Recognition of a Pseudomonas antitoxin domain by a helical minibinder

The target is a Pseudomonas protein containing an antitoxin Xre/MbcA/ParS-like toxin-binding domain. Its site is built from helices and adjoining loops, and presents an arginine-rich stretch, a small nonpolar patch and a region of mixed polar and nonpolar groups.

Target sequence: MNPQLQAQVLEIMGAPQGKPLDTFIREGVPLIALERLAQHGVSAVAVGVLTSRTLHRRRVKREQLSRAEGDRLYRVSMILLRSEQVFGYPDKACLWLSTVHSFLDGMTAWEAVATTPGYAAVLDSLERIHQGFFA

The binder is a 70-residue minibinder that meets the site with two helices.

Starting sequence: GDEEKLAAYARMPELYGILSAYTDEYLAVLEKYEKTSSKRKKKEYKQEMKEIAKKMEPYFDETDAAVGIL

Predicted complex (target, then binder):
Amino acid sequence: MNPQLQAQVLEIMGAPQGKPLDTFIREGVPLIALERLAQHGVSAVAVGVLTSRTLHRRRVKREQLSRAEGDRLYRVSMILLRSEQVFGYPDKACLWLSTVHSFLDGMTAWEAVATTPGYAAVLDSLERIHQGFFA
Amino acid sequence: GDEEKLAAYARMPELYGILSAYTDEYLAVLEKYEKTSSKRKKKEYKQEMKEIAKKMEPYFDETDAAVGIL
Repeated sequence: MNPQLQAQVLEIMGAPQGKPLDTFIREGVPLIALERLAQHGVSAVAVGVLTSRTLHRRRVKREQLSRAEGDRLYRVSMILLRSEQVFGYPDKACLWLSTVHSFLDGMTAWEAVATTPGYAAVLDSLERIHQGFFA
Repeated sequence: GDEEKLAAYARMPELYGILSAYTDEYLAVLEKYEKTSSKRKKKEYKQEMKEIAKKMEPYFDETDAAVGIL
């Protein structure tokens, strides 16, 4: 596990030092995390964290993300930052994540992270690309 | 297929921004609604919020349709 990568994910989510990430997600991730994701060029709605109607409602009611929404935000943030490490360029990373891949059963990486096995498959693929010619 | 998904991903940040701006406007009116004790002004602010929500509806529909492609 890459500690630097984990620290960057926690910065997007706004998770405080010393609190287990699982606890933070269960308590509700603040909506400001979605603005940080947007600063990285990623719409939370586009990648399936929540719907635009839900986002409006949560802002109006001053709510935090649900557990499921925060959990998906974590997976989205992980693949975003890992892909940026692997490809070295944000635009190339974003293109790869948004393109369908046969090894993801015809899904994009954004679609694949809807489930834990899909998320694991995306990370495994990025690891193989990172290791070079023979993977 | 893939071109359709890429177009949807490209459109979504724009729609997100439009809807965020409307929500900002809605929240500004909501703050005024919460601060006033005037029943007449509360009614006026509530109507204003309804009008903003009505303007948002086609953009909500558009994001729902785009997500259906994704």

All structures and binding outcomes described here are computed predictions, with no experimental measurements behind them.

In the starting complex, the binder's first helix begins beside target S98, V100 and E111, crosses target V45 and A46, and continues past target H56, R59 and R62. Its second helix lays M56 and F60 against target H56 and turns E57, D61 and D64 toward target R53. Each candidate is made from, and compared with, the best design so far, called the incumbent.

If E57L is made in the starting design, binding is likely to be far poorer. Binder E57, in the second helix, forms a salt bridge with target R53, which an uncharged leucine cannot do. The mutant has no reliably modelled position on the target, so its contacts are unknown, but the lost charge pairing is a plausible cause. The starting design remains the incumbent.

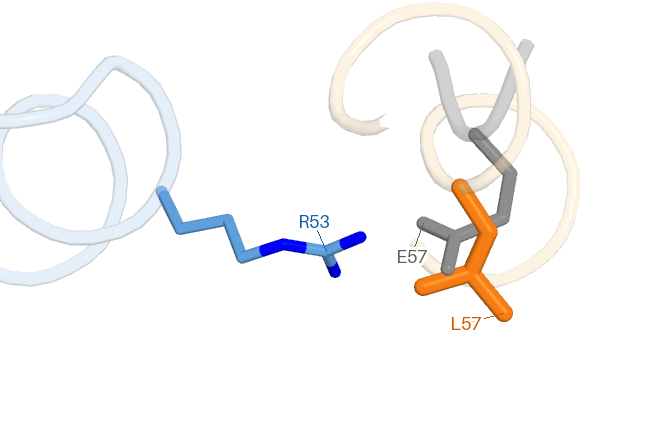
E57L beside target R53, with the old side chain in gray, the new one in orange and the target in blue. Throughout, dashed lines are the polar contacts of just the one model drawn; the discussion ignores those that don't recur across predictions.

Incorporating D2L/M12I is predicted to boost affinity, and this candidate becomes the incumbent. At the start of the first helix, binder D2 rests on target V100 and hydrogen-bonds to its backbone, whereas L2 finds no lasting partner. Binder M12 covers target V45 and A46, while the shorter, branched I12 retains A46. Binder T63 also loses its hydrogen bond and packing with target S52. These losses do not explain the gain, and neither mutation can be credited separately.

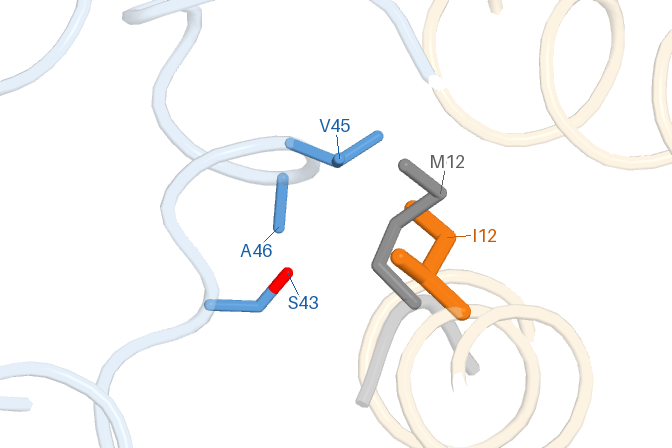
M12I with target S43, V45 and A46.

Relative to the incumbent, I12W seems to disfavor complex formation in the model, so I12 stays. The tryptophan reaches target V45 as well as A46, and binder T63 regains its hydrogen bond to target S52. However, binder Y16 loses its contacts with target E35 and V45, and binder D64 its salt bridge with target R53. The bulky indole may cover this small patch only by displacing other parts of the interface.

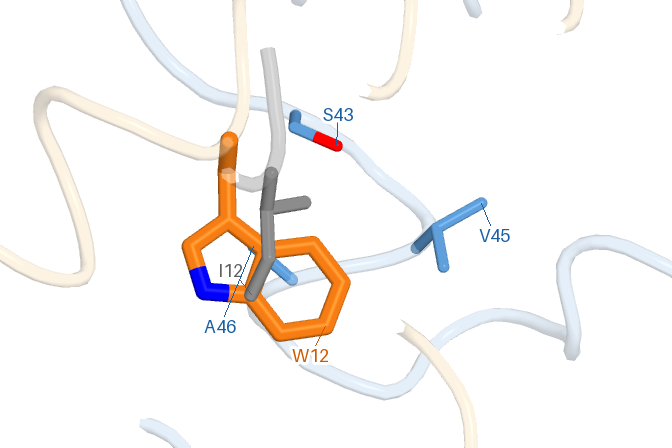
I12W with target S43, V45 and A46.

Predicted affinity following E57L/F60V, with the incumbent as reference, decreases sharply, and the pair is dropped. Besides removing the charge that pairs with target R53, this candidate replaces the binder ring lying across target S52, R53 and H56 with a small branched group. No dependable complex emerges. Since E57L was already very damaging alone, the result says little about the valine.

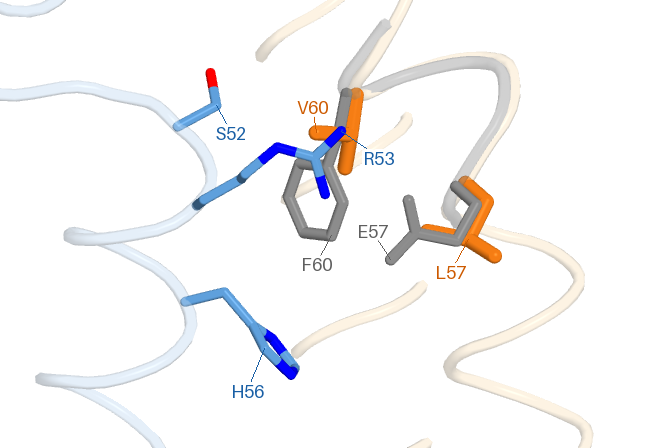
E57L/F60V laid onto the earlier design's pose, with target S52, R53 and H56.

If Y16D/D24T is made, binding is expected to be better, and both mutations pass into the incumbent. Binder Y16, in the first helix, hydrogen-bonds to target E35 and lies against V45 and L55; the much smaller D16 hydrogen-bonds to target S43 instead. Two turns along, binder position 24 trades a salt bridge with target R59 for a hydrogen bond. Binder S20 adds a hydrogen bond to the same arginine, and binder T63 settles against target S52. Short polar side chains may let this stretch sit more comfortably, although the pair does not show which mutation matters.

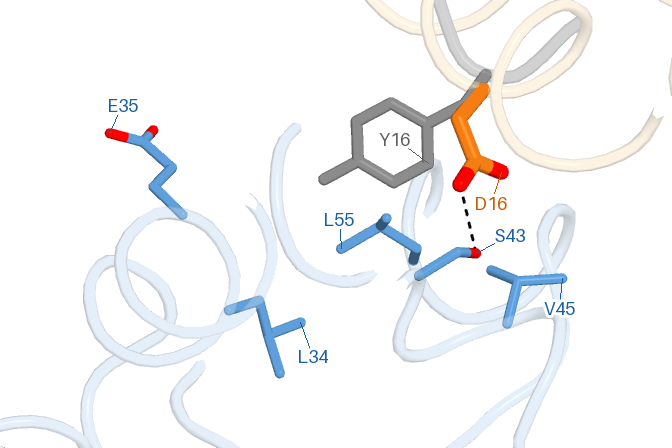
Y16D among target L34, E35, S43, V45 and L55.

Incorporating F60Y is not expected to alter affinity appreciably, and F60 is retained. The tyrosine still lies on target S52 and R53 but leaves H56, while binder T63 slips away from target S52. The added hydroxyl makes no hydrogen bond to the target. Apparently either aromatic ring serves here.

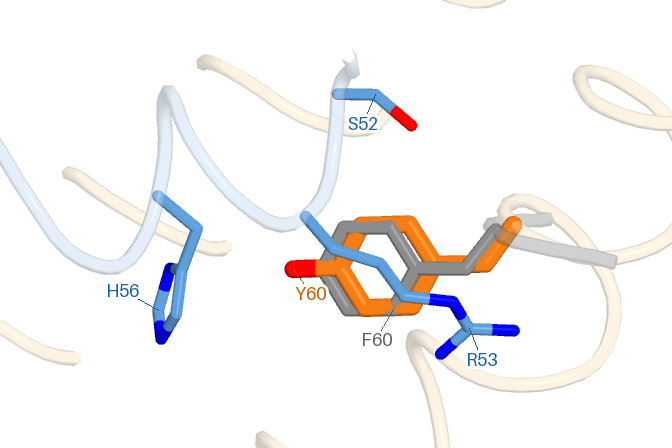
F60Y with target S52, R53 and H56.

Relative to the incumbent, T24E/M56H is predicted to disfavor complex formation, and it is set aside. Binder E24 forms a salt bridge with target R59 in place of the threonine's hydrogen bond, but that arginine loses its backbone hydrogen bond with binder S20 and its packing with binder L27. In the second helix, the flexible, nonpolar M56 rests against target H56, whereas the histidine replacing it has no persistent contact. Binder T63 also leaves target S52. On this candidate alone, either mutation could be responsible.

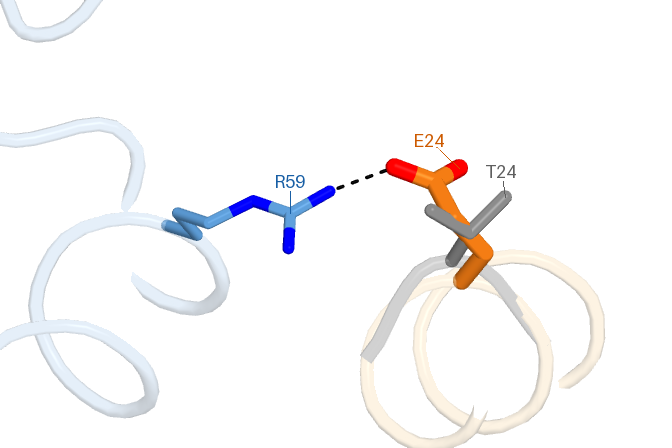
T24E, from the T24E/M56H candidate, beside target R59.

Computed affinity following R40K/G68P stays near that of the incumbent, and neither mutation is kept. Binder position 40 makes no sustained contact as arginine or lysine. Near the end of the second helix, G68 has no partner either, and P68 only grazes target E111. Binder I69 gains packing against that glutamate as binder L70 loses target A46, so the tail seems to exchange one modest contact for another.

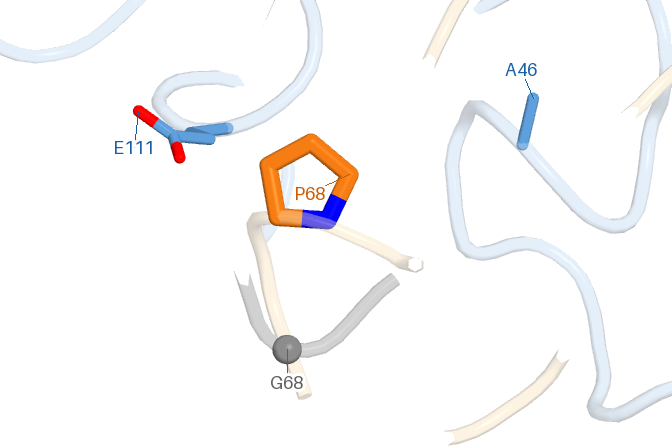
G68P with target A46 and E111, the old binder laid onto the new pose.

If Y9L is made, binding is likely to be comparable, so Y9 stays. In the incumbent, this first-helix tyrosine leans on target S98, which leucine scarcely reaches. Binder V67 gains contact with target V45 while binder T63 loses target S52. Although the ring lies in the interface, it appears to be replaceable by a smaller nonpolar group.

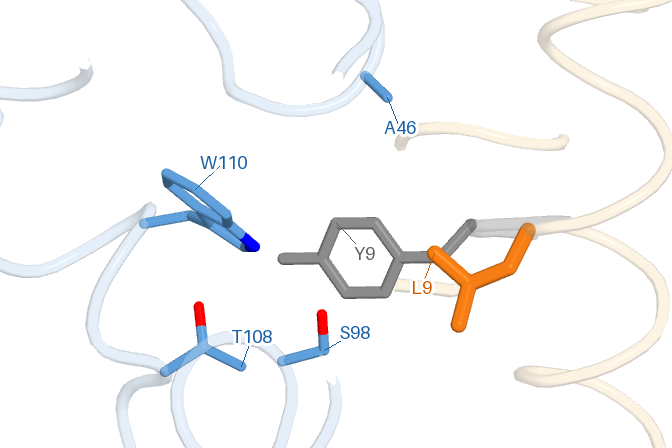
Y9L with target A46, S98, T108 and W110.

Incorporating T24E alone is predicted to leave affinity much as it is, and T24 remains. The glutamate again replaces a hydrogen bond to target R59 with a salt bridge, again at the expense of that arginine's contacts with the binder's S20 backbone and L27. Gain and loss may roughly cancel. By inference, the earlier decline with T24E/M56H owes more to M56H, either alone or in combination.

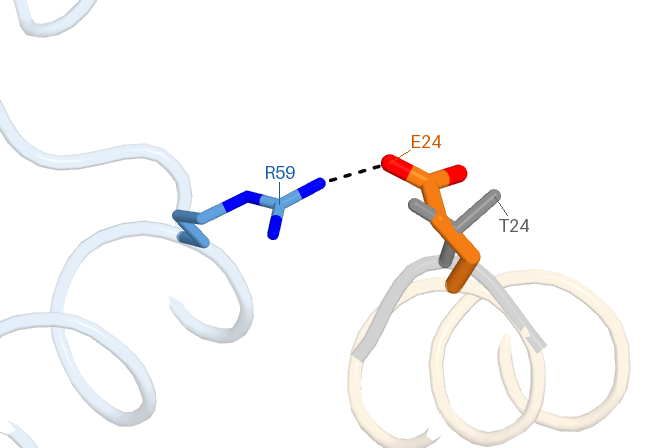
The single mutation T24E beside target R59.

Relative to the incumbent, D16T/M56H seems to disfavor the modelled complex strongly, and it is discarded. Binder D16 hydrogen-bonds to target S43, whereas the uncharged, branched T16 merely brushes it. This time the binder's new histidine does lie against target H56, as the methionine did, though binder T63 loses target S52. Both candidates containing M56H fare poorly, and the larger drop here suggests an additional cost from losing the aspartate.

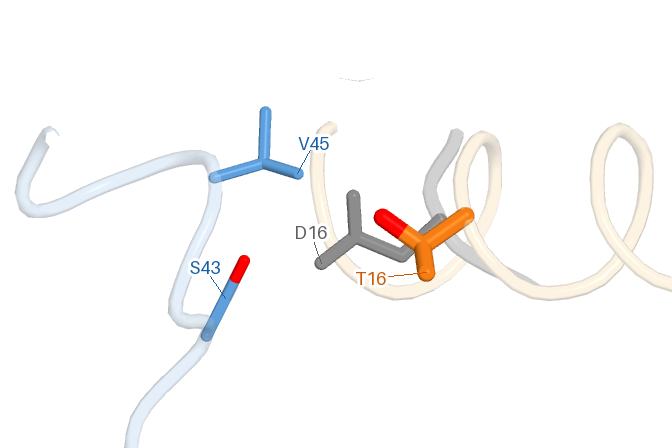
D16T with target S43 and V45.

Predicted affinity following L30V/F60L falls far below that of the incumbent, which stands. Binder L30 is at the edge of the interface, just reaching target V60 and R62, and the valine keeps only a faint contact with R62. Binder L60 meets target S52, R53 and H56, just as the phenylalanine does. Yet the first helix changes partners: binder D16 leaves target S43 for a salt bridge with R59, and the hydrogen bonds from the binder's S20 backbone to target R59 and from binder T23 to target H56 disappear. A broad ring at position 60 may help seat both helices, but a contribution from L30V cannot be excluded.

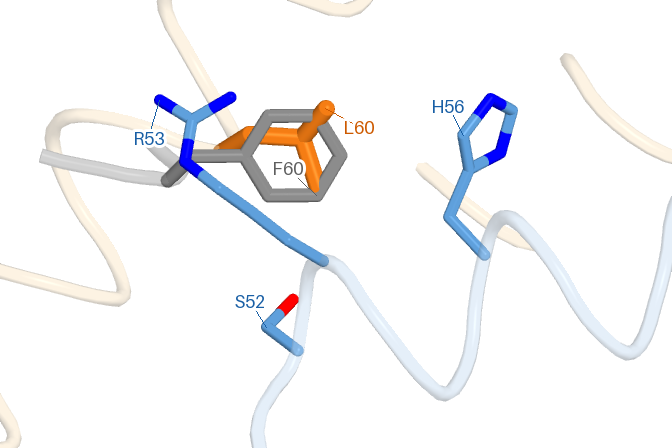
F60L with target S52, R53 and H56.

If V67Y is made, binding is expected to be comparable, and the mutation is not adopted. Binder V67, late in the second helix, only skims target V45. The tyrosine hydrogen-bonds to the backbone of target V45 and S52 and to the S52 side chain, and rests on T51. Binder L2 gains packing with target T99 and V100, and binder K5 a hydrogen bond to the backbone of target G106, while binder L70 loses target A46. The richer contacts bring no clear advantage, perhaps because polar groups must give up water to form the new bonds.

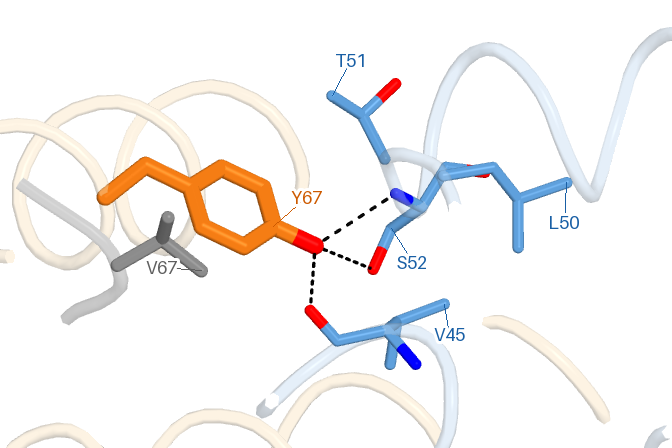
V67Y with target V45, L50, T51 and S52.

Incorporating L27D is predicted to have little effect on affinity, so L27 stays. This first-helix leucine lies against target R59. The aspartate forms no salt bridge with the arginine and only lightly touches target V60, and binder E34 loses its salt bridge with target R62. This end of the interface appears tolerant, and an acid placed near arginines does not necessarily pair with them.

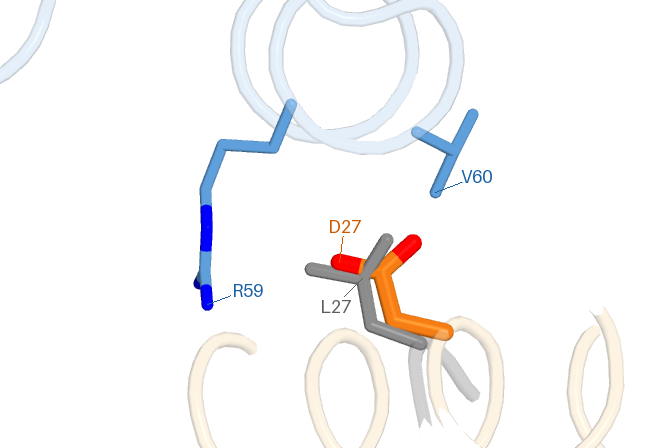
L27D with target R59 and V60.

Relative to the incumbent, the reversion D16Y is computed to disfavor complex formation, and D16 is kept. The tyrosine gives up the hydrogen bond to target S43 and lies on L55. Target R59 loses its hydrogen bonds with binder S20 and its packing with binder L27. New contacts from binder Y9 to target S98 and from binder V67 to target V45 apparently fail to compensate. Because T24 is unchanged, this comparison isolates position 16 and supports a role for the aspartate in the gain from Y16D/D24T.

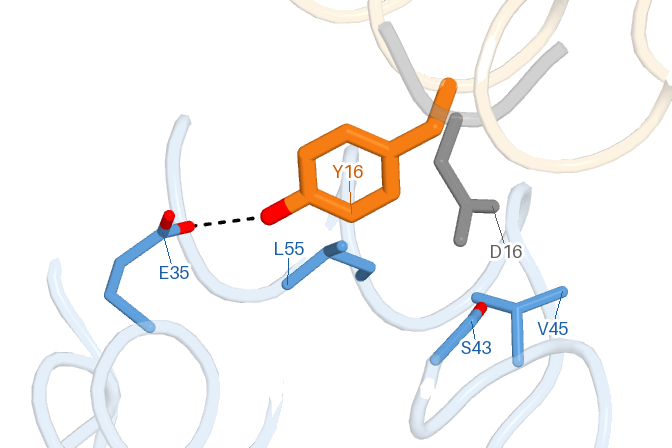
D16Y with target E35, S43, V45 and L55.

Predicted affinity following L2Q, with the incumbent as reference, increases, and this candidate takes its place. Where binder L2 has no stable partner, Q2 hydrogen-bonds to the backbone of target S98 and V100 and lies along T99 and V100. Nearby, binder L6 gains packing with target S98, and binder Y9 with target T108. An amide can both donate and accept hydrogen bonds, which probably suits this exposed backbone and helps secure the start of the first helix.

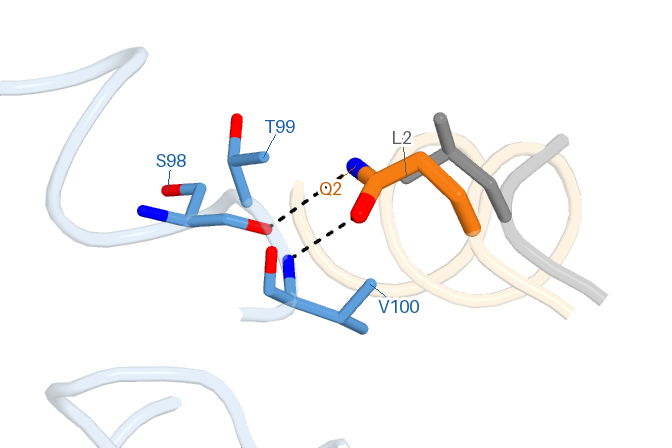
L2Q with target S98, T99 and V100.

If T23H/E57D is made, binding is likely to be poorer, and the incumbent is unchanged. Binder H23 keeps the threonine's hydrogen bond to target H56 and its packing with H56 and R59, and binder D57 still pairs with target R53. However, binder S20 and T24 each lose a hydrogen bond to target R59. The larger histidine may disturb that arginine, or the shorter acid may impose a less favorable spacing; the two effects cannot be separated.

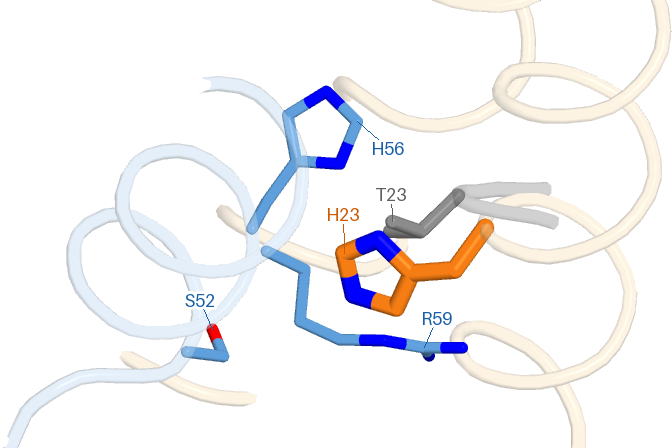
T23H with target S52, H56 and R59.

The best design of the series carries D2Q/M12I/Y16D/D24T relative to the start, and is predicted to bind far better than the starting design, with a confidently modelled interface.

Final sequence: GQEEKLAAYARIPELDGILSAYTTEYLAVLEKYEKTSSKRKKKEYKQEMKEIAKKMEPYFDETDAAVGIL

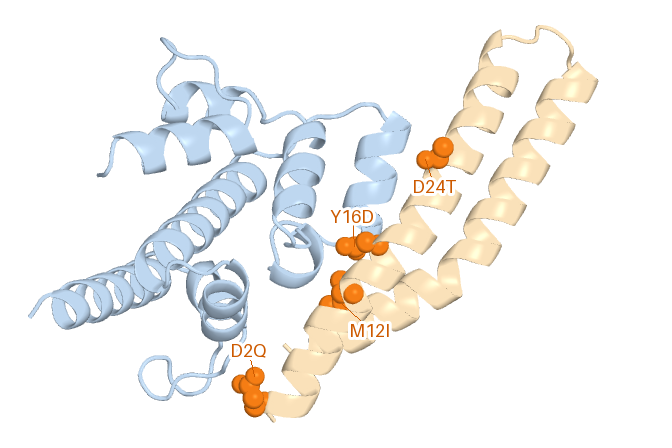
The whole final complex, with the target in pale blue, the binder in pale orange and the side chains that differ from the start as orange spheres.

Along the binder's first helix, the predictions favor polar side chains of suitable reach: glutamine at position 2 for the backbone of target S98 and V100, and aspartate at 16 for target S43. Small hydroxyl-bearing residues at binder positions 20, 23 and 24 engage target R59 and H56, though glutamate does about as well at 24. Binder position 12 suits a moderate nonpolar group such as isoleucine over target V45 and A46. Tryptophan at 12 and tyrosine at 16 are best avoided.

Along the second helix, the predictions favor glutamate at 57, facing target R53 alongside binder D61 and D64, and strongly disfavor leucine there. They also lean toward methionine over histidine at 56 and an aromatic ring at 60, against the target surface formed by S52, R53 and H56, although these preferences rest largely on paired mutations. The changes tried at binder positions 9, 27, 40, 67 and 68 make little difference. Added contacts alone do not ensure better predicted binding, and mutations that loosen the hydrogen bonding around target R59 call for caution.